Nanobody mutations against a Sphaerisporangium rufum ATPase domain

Target, a histidine kinase/HSP90-like ATPase domain-containing protein: MTETAGTIGTVETMETAETGAVGRMPGIGRLAPAAVTDRTRSLYDLLAEWSRRTRVNVEVWAMPALPVADAVADAVYDVVAEVLRLVETHTAPRTLSFALTTGRGGLRLTICDDGRGAGPAGTARSAEIMKRCFRQVGGTLTVRAVAGEGLTVHGRIRP

Starting nanobody: QVQLQESGGGLVQPGGSLRLSCAASGFTFGESLLRWYRQAPGEEREFVAFIDPDEDQANYADSVKGRFTISRDNGKNTLYLQMNSLKPEDTAVYFCVAFTEDFAISWGQGTQVTVSS

Backbone model:
Amino acid sequence: MTETAGTIGTVETMETAETGAVGRMPGIGRLAPAAVTDRTRSLYDLLAEWSRRTRVNVEVWAMPALPVADAVADAVYDVVAEVLRLVETHTAPRTLSFALTTGRGGLRLTICDDGRGAGPAGTARSAEIMKRCFRQVGGTLTVRAVAGEGLTVHGRIRP
Amino acid sequence: QVQLQESGGGLVQPGGSLRLSCAASGFTFGESLLRWYRQAPGEEREFVAFIDPDEDQANYADSVKGRFTISRDNGKNTLYLQMNSLKPEDTAVYFCVAFTEDFAISWGQGTQVTVSS
Repeated sequence: MTETAGTIGTVETMETAETGAVGRMPGIGRLAPAAVTDRTRSLYDLLAEWSRRTRVNVEVWAMPALPVADAVADAVYDVVAEVLRLVETHTAPRTLSFALTTGRGGLRLTICDDGRGAGPAGTARSAEIMKRCFRQVGGTLTVRAVAGEGLTVHGRIRP
Repeated sequence: QVQLQESGGGLVQPGGSLRLSCAASGFTFGESLLRWYRQAPGEEREFVAFIDPDEDQANYADSVKGRFTISRDNGKNTLYLQMNSLKPEDTAVYFCVAFTEDFAISWGQGTQVTVSS
């Protein structure tokens, strides 16, 4: 089932219910001042503005508590922007699920939507762009695009 | 094949405790982001708790903070929810949910928790 967990309990969206947890967008914007950078703020603003404009719910599972290197943050931003552009072309997306974690296991970026996309051929150029963004910062990224299903993107930078 | 199976639900009196388990297989459990959700009859599903792969971060819905504890055992591929000081409003079907690089999102079948006399 590709329906996201985030649509559950999202009458106010998971992020706005304040029942509230990692998925609360305010928590990201309210990280300790020393832990928030312009790049991290830019990512939060990108997701929030996109969600308001498209009416697609953005369910944030995790955002980093500590700053990431500028080059890494730029690569993440560029990948996220490309995913958002692709999801706008999907049929009936209701939720985009987003997770960005850092810790002892390195950095993990995971994004998926519950719409219906174009599949591998229609996604191939975007997939190559996103993979290159992560390669340039020492990471790897995979893209799963199946016609009629949502897009799934996983990026990883090992410690 | 991805599998998530909840267990440990049941009937309990107000003030009681239950421990839910979610046994997982068919994916890289140690790399997954894990959540508990719940759904009461006639209501939408509600976020309960989250834990990251490295156990560096755990977060809770305000309605359960201080009463519920999420944990994971990556060696046993199992997610847990310890529920203390249970209230009638905690009555719901509880679902474990995984978000991982192997697939988008996967849901368990749910386990019923009923807090009532």

The site is a strand surface bordered by loops. On the target, Trp61 lies beside Glu59 and the small side chains of Ser97, Ala99, Thr110 and Cys112, while Arg104, Arg108 and Arg156 supply positive charge. Numbering is sequential along each chain, not by an antibody scheme.

All structures and binding changes here are computed, not measured. Each design mutates the binder and is compared with the best so far, called the reference.

1. The first design changes Phe50 to Met in CDR2. Predicted affinity for the target worsens. Phe50 rests against target Trp61 and Ala62, whereas the variant yields no reliable pose. A flexible thioether probably substitutes poorly for a flat ring here.

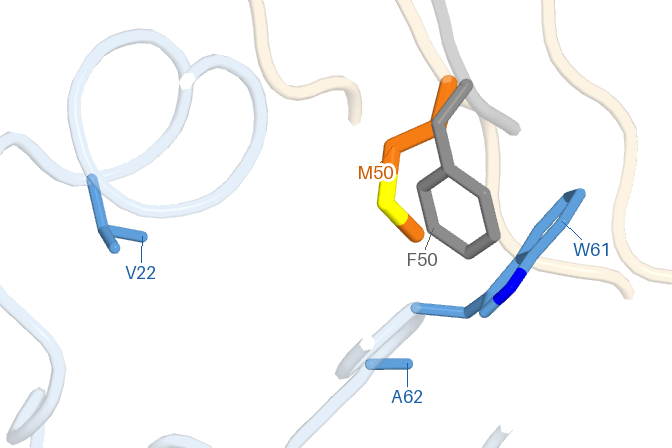
Phe50 to Met near target Val22, Trp61 and Ala62, with the old side chain gray, the new one orange and target residues blue. In every panel, a dashed line is a polar contact in that particular model; the discussion ignores those that don't recur across predictions.

2. The Asp102 to Glu variant, in CDR3, is expected to bind more tightly than the reference. Neither acid holds a steady contact with the target, and although the pose shifts, the contacts do not explain the gain. This design becomes the reference.

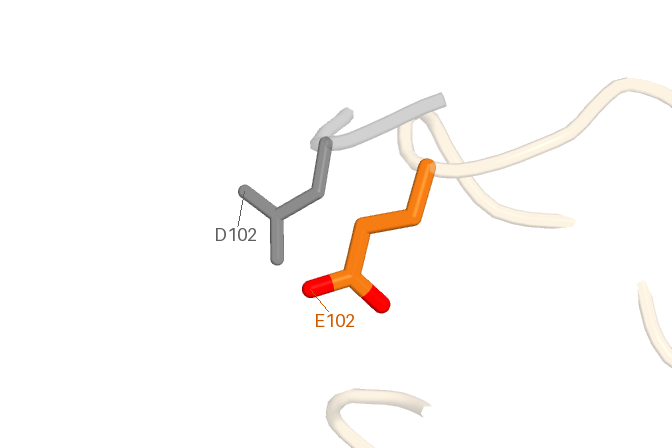
Asp102 to Glu, with no target residue close enough to draw.

3. With Asp56 to Gly in CDR2, predicted affinity falls far below the reference. Asp56 forms a salt bridge with target Arg104 and hydrogen bonds to its backbone; Gly only grazes target Thr2. The pose shifts, and binder Asp54 also loses its backbone hydrogen bond to Arg104. The carboxylate appears to secure CDR2 against this target loop.

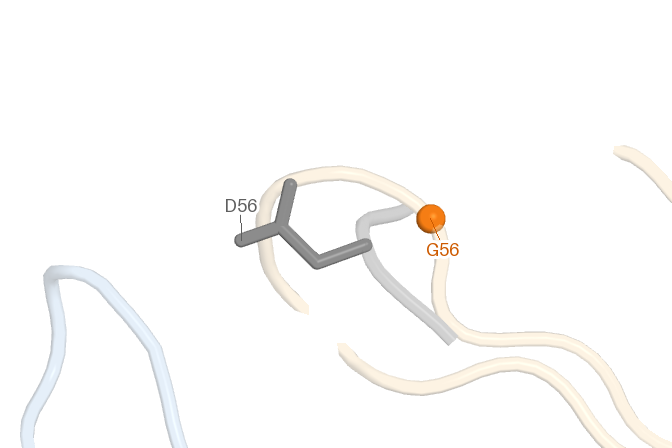
Asp56 to Gly, with the old binder laid onto the new pose and no target residue close enough to draw.

4. This design combines Asp52 to Ser and Asn59 to Leu in CDR2. Predicted affinity worsens sharply. Asp52 only brushes target Thr101 and Thr102, and Ser still brushes Thr101. Asn59 has no steady partner, while Leu lightly touches target Thr19, Trp61 and Ala62 in a shifted pose. These marginal contacts do not explain the loss, and neither mutation is tested alone.

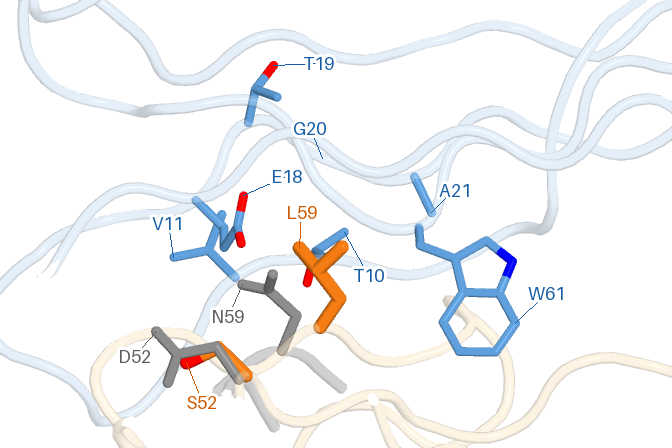
Asp52 to Ser and Asn59 to Leu, with target residues including Thr19 and Trp61.

5. The variant with Arg35 to Asp in CDR1 and Phe50 to Trp in CDR2 is predicted to bind far less tightly than the reference. Arg35 forms a salt bridge with target Glu59, hydrogen bonds to the Val60 backbone and, like Phe50, lies against Trp61. The variant has no dependable pose. Asp may repel Glu59 and the larger ring may crowd the site, but the effects cannot be separated.

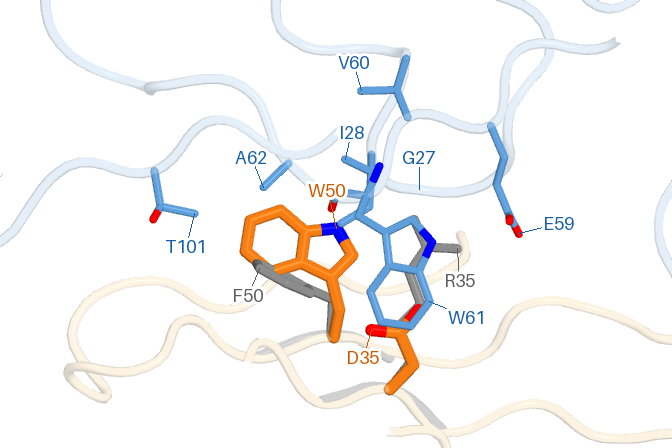
Arg35 to Asp and Phe50 to Trp, laid onto the earlier pose near target Glu59, Val60, Trp61 and Ala62.

6. With Val97 to Ile in CDR3, predicted affinity decreases relative to the reference. Both side chains contact target Trp61, but the pose shifts. The extra carbon finds no new partner and may disturb an already close fit.

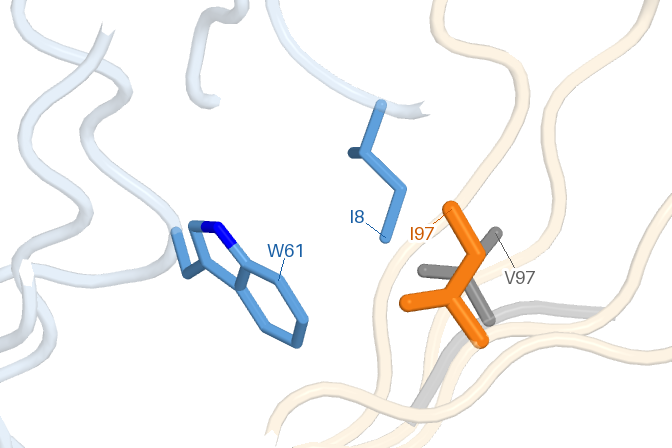
Val97 to Ile beside target Ile8 and Trp61.

7. This design changes Ile105 to Thr in CDR3. Predicted affinity is roughly maintained. Ile105 lies against target Trp61 and Cys112, whereas the smaller, polar Thr has no steady contact. The binder takes a different pose, so the tie does not show that this packing is dispensable in the original one. The reference keeps Ile.

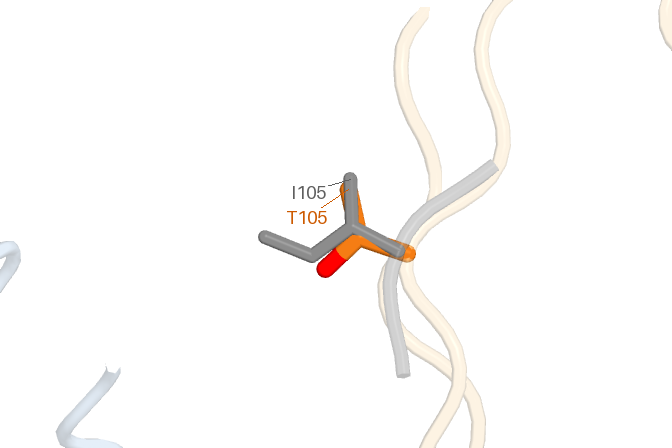
Ile105 to Thr, with the old binder laid onto the new pose and no target residue close enough to draw.

8. The Phe99 to Leu variant, in CDR3, is expected to bind less tightly than the reference. Phe99 spans target Trp61, Ser97, Ala99, Thr110, Ile111 and Cys112. In the shifted pose, Leu retains only Trp61 and Thr110, suggesting that a short, branched side chain covers too little of the strand surface.

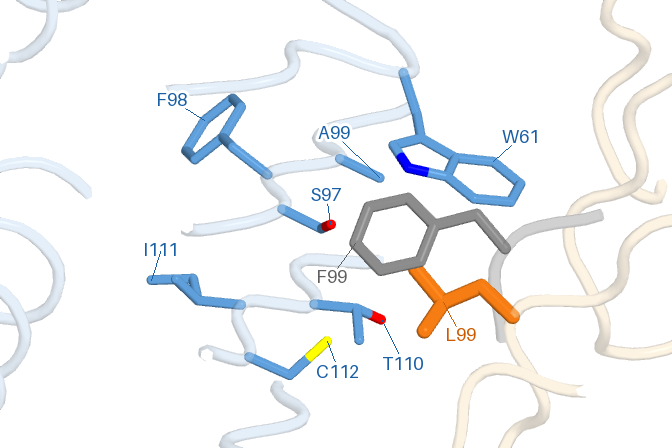
Phe99 to Leu among target Trp61, Ser97, Ala99, Thr110 and Cys112.

9. With Ile105 to Arg, predicted affinity drops below the reference. The pose shifts, and packing against target Trp61 and Cys112 gives way to a salt bridge with target Glu3. Since Thr also gives up that packing without a penalty, the length or charge of Arg is the likelier problem.

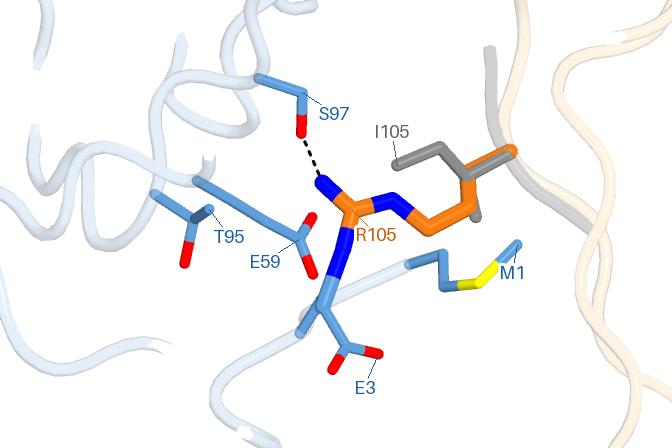
Ile105 to Arg near target Glu3, Glu59 and Ser97, with the old binder laid onto the new pose.

10. This design changes Pro53 to Trp in CDR2. Predicted affinity worsens. Both residues contact target Arg108, but the pose shifts, binder Asp54 loses its salt bridge to Arg108, and binder Phe99 leaves target Ser97. The bulky indole, or the loss of proline's rigidity, probably unsettles these contacts.

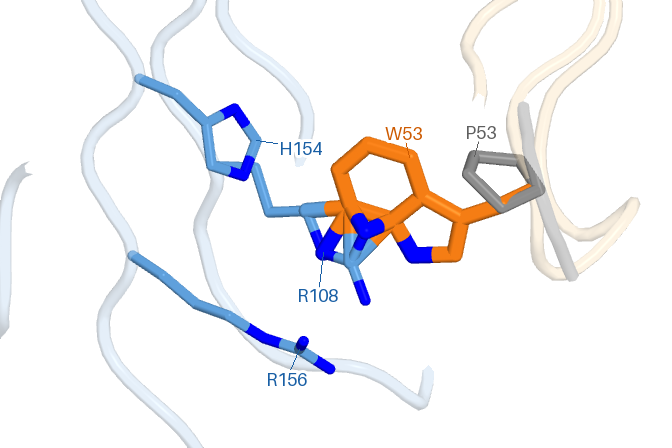
Pro53 to Trp near target Arg108, His154 and Arg156, with the old binder laid onto the new pose.

11. The Ala104 to Gly variant, in CDR3, is predicted to bind far more tightly than the reference. Ala104 only skims target Cys112 and Thr152, whereas Gly makes a backbone hydrogen bond to Thr152 in a shifted pose. Removing the methyl group plausibly lets the main chain bend toward the strand. This design becomes the reference.

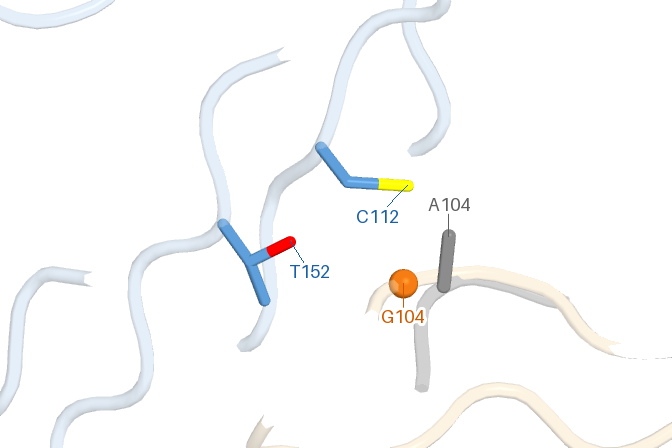
Ala104 to Gly beside target Cys112 and Thr152.

12. With Glu101 to Leu in CDR3, predicted affinity about matches the reference. Glu101 both contacts target His154 and hydrogen bonds to it; Leu keeps only the packing as the pose shifts. The hydrogen bond may contribute little, or nonpolar contact may compensate. Glu is retained.

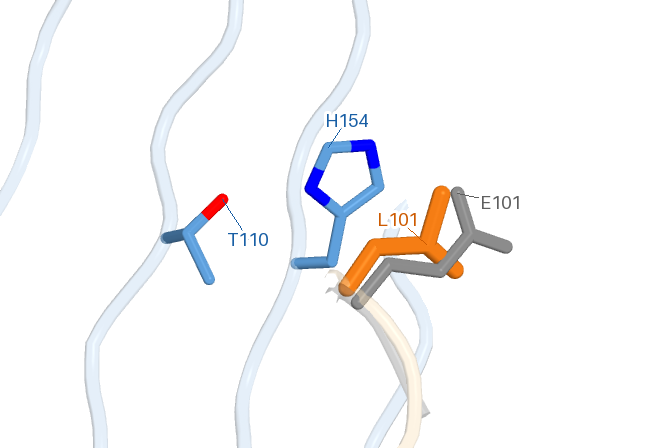
Glu101 to Leu near target Thr110 and His154.

13. This design pairs Leu33 to Phe in CDR1 with Phe99 to Met in CDR3. Predicted affinity improves. In the shifted pose, Phe33 keeps leucine's contacts with target Trp61 and Ala99 and adds Thr101, Arg108 and Thr110. Met99 keeps target Trp61, Ser97, Phe98, Ala99 and Thr110 but releases Ile111 and Cys112. The ring and the long, flexible chain may share the surface well, although neither can be credited alone. Both enter the reference.

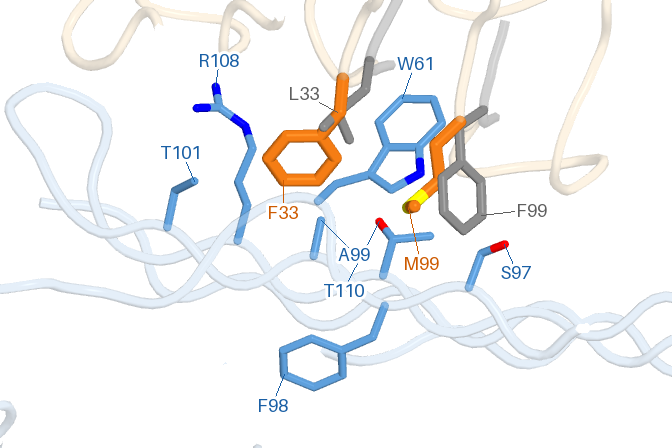
Leu33 to Phe and Phe99 to Met among target Trp61, Ser97, Ala99, Thr101, Arg108 and Thr110.

14. The Gly104 to Leu variant is expected to bind far less tightly than the reference. Leu contacts target Cys112 and Asp113 but lacks the backbone hydrogen bond to Thr152. As the pose shifts, binder Glu31 stops packing against target Arg156, and binder Phe103 leaves target Arg144. Together with the Ala result, this suggests that a side chain here obstructs the backbone's approach.

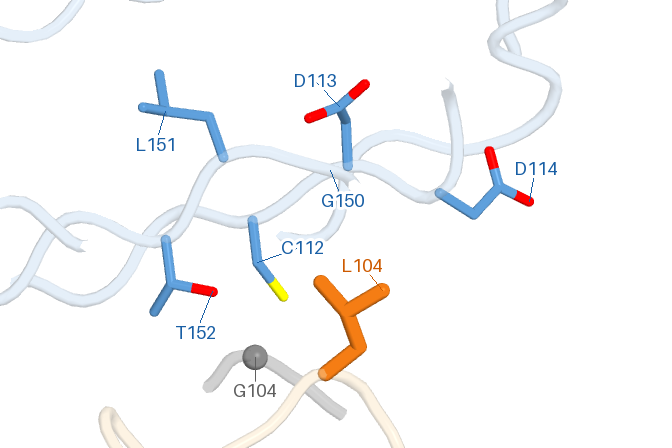
Gly104 to Leu near target Cys112, Asp113 and Thr152.

15. With Pro53 to Glu and Glu102 to Asp, predicted affinity falls far below the reference. Glu53 adds a salt bridge to target Arg108, but binder Glu31 loses its own bridge there and its packing against Arg156, and binder Phe33 leaves Arg108. Asp102 grazes target Arg144, where Glu also reaches Thr152. New contacts, including hydrogen bonds from binder Gln57 to the target Met63 backbone and from binder Glu101 to target Thr142, evidently do not compensate. The acids may compete for Arg108, but the design also undoes the favorable mutation at 102, so the cause is unresolved.

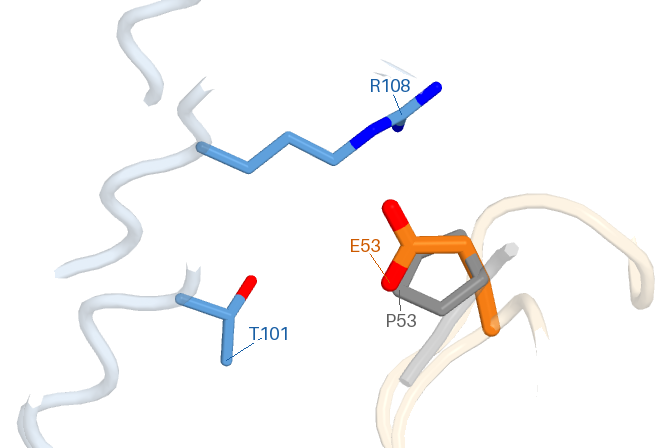
Pro53 to Glu near target Thr101 and Arg108.

16. This design changes Leu34 to Met in CDR1. Predicted affinity is about the same. The pose shifts, but both hydrophobic side chains make only glancing contact with target Trp61, consistent with a minor interface role. Leu is retained.

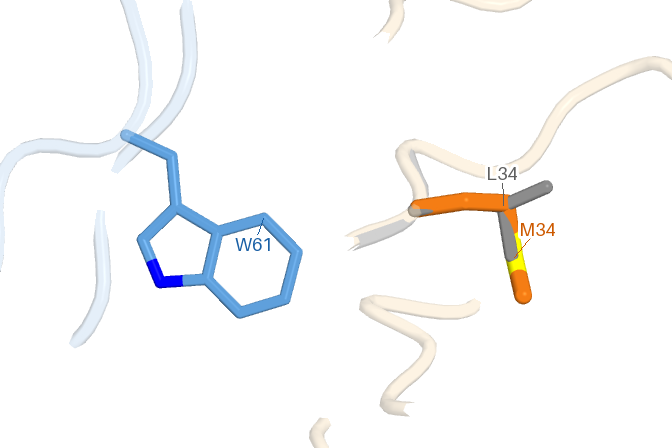
Leu34 to Met near target Trp61.

The best design is design 13, carrying Leu33 to Phe, Phe99 to Met, Asp102 to Glu and Ala104 to Gly. Its interface is modelled with confidence, and it is predicted to bind far more tightly than the starting nanobody.

Final nanobody: QVQLQESGGGLVQPGGSLRLSCAASGFTFGESFLRWYRQAPGEEREFVAFIDPDEDQANYADSVKGRFTISRDNGKNTLYLQMNSLKPEDTAVYFCVAMTEEFGISWGQGTQVTVSS

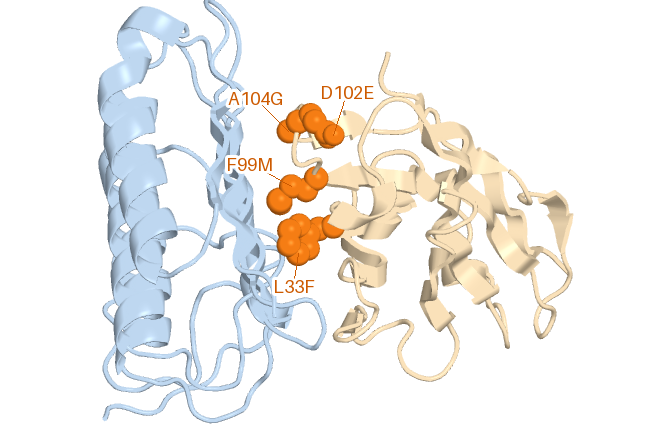
The final complex, with the target pale blue, the binder pale orange and side chains that differ from the start as orange spheres.

The predictions favor close, mostly nonpolar packing around target Trp61 and the neighboring strands. Binder Phe33 and Met99 cover this surface as a pair, supported by Arg35, Phe50, Val97 and Ile105. Acidic side chains suit the basic part of the site: binder Asp56 pairs with target Arg104, Asp54 with Arg108, and Glu31 with Arg108 and Arg156, while compact Pro53 rests against Arg108. In CDR3, Gly104 is favored for its apparent ability to bring the backbone to target Thr152, and Glu is preferred to Asp at 102 for reasons the contacts leave open. Binder positions 34 and 101 tolerate the nonpolar replacements tried.

The predictions disfavor removing the acid at binder position 56, placing a side chain at 104, or enlarging the residues at 53 and 97. They also disfavor Met at 50, Leu at 99 and Arg at 105. Neither new salt bridge from a mutated residue accompanies a predicted gain, so an added charge is best judged alongside the contacts it displaces.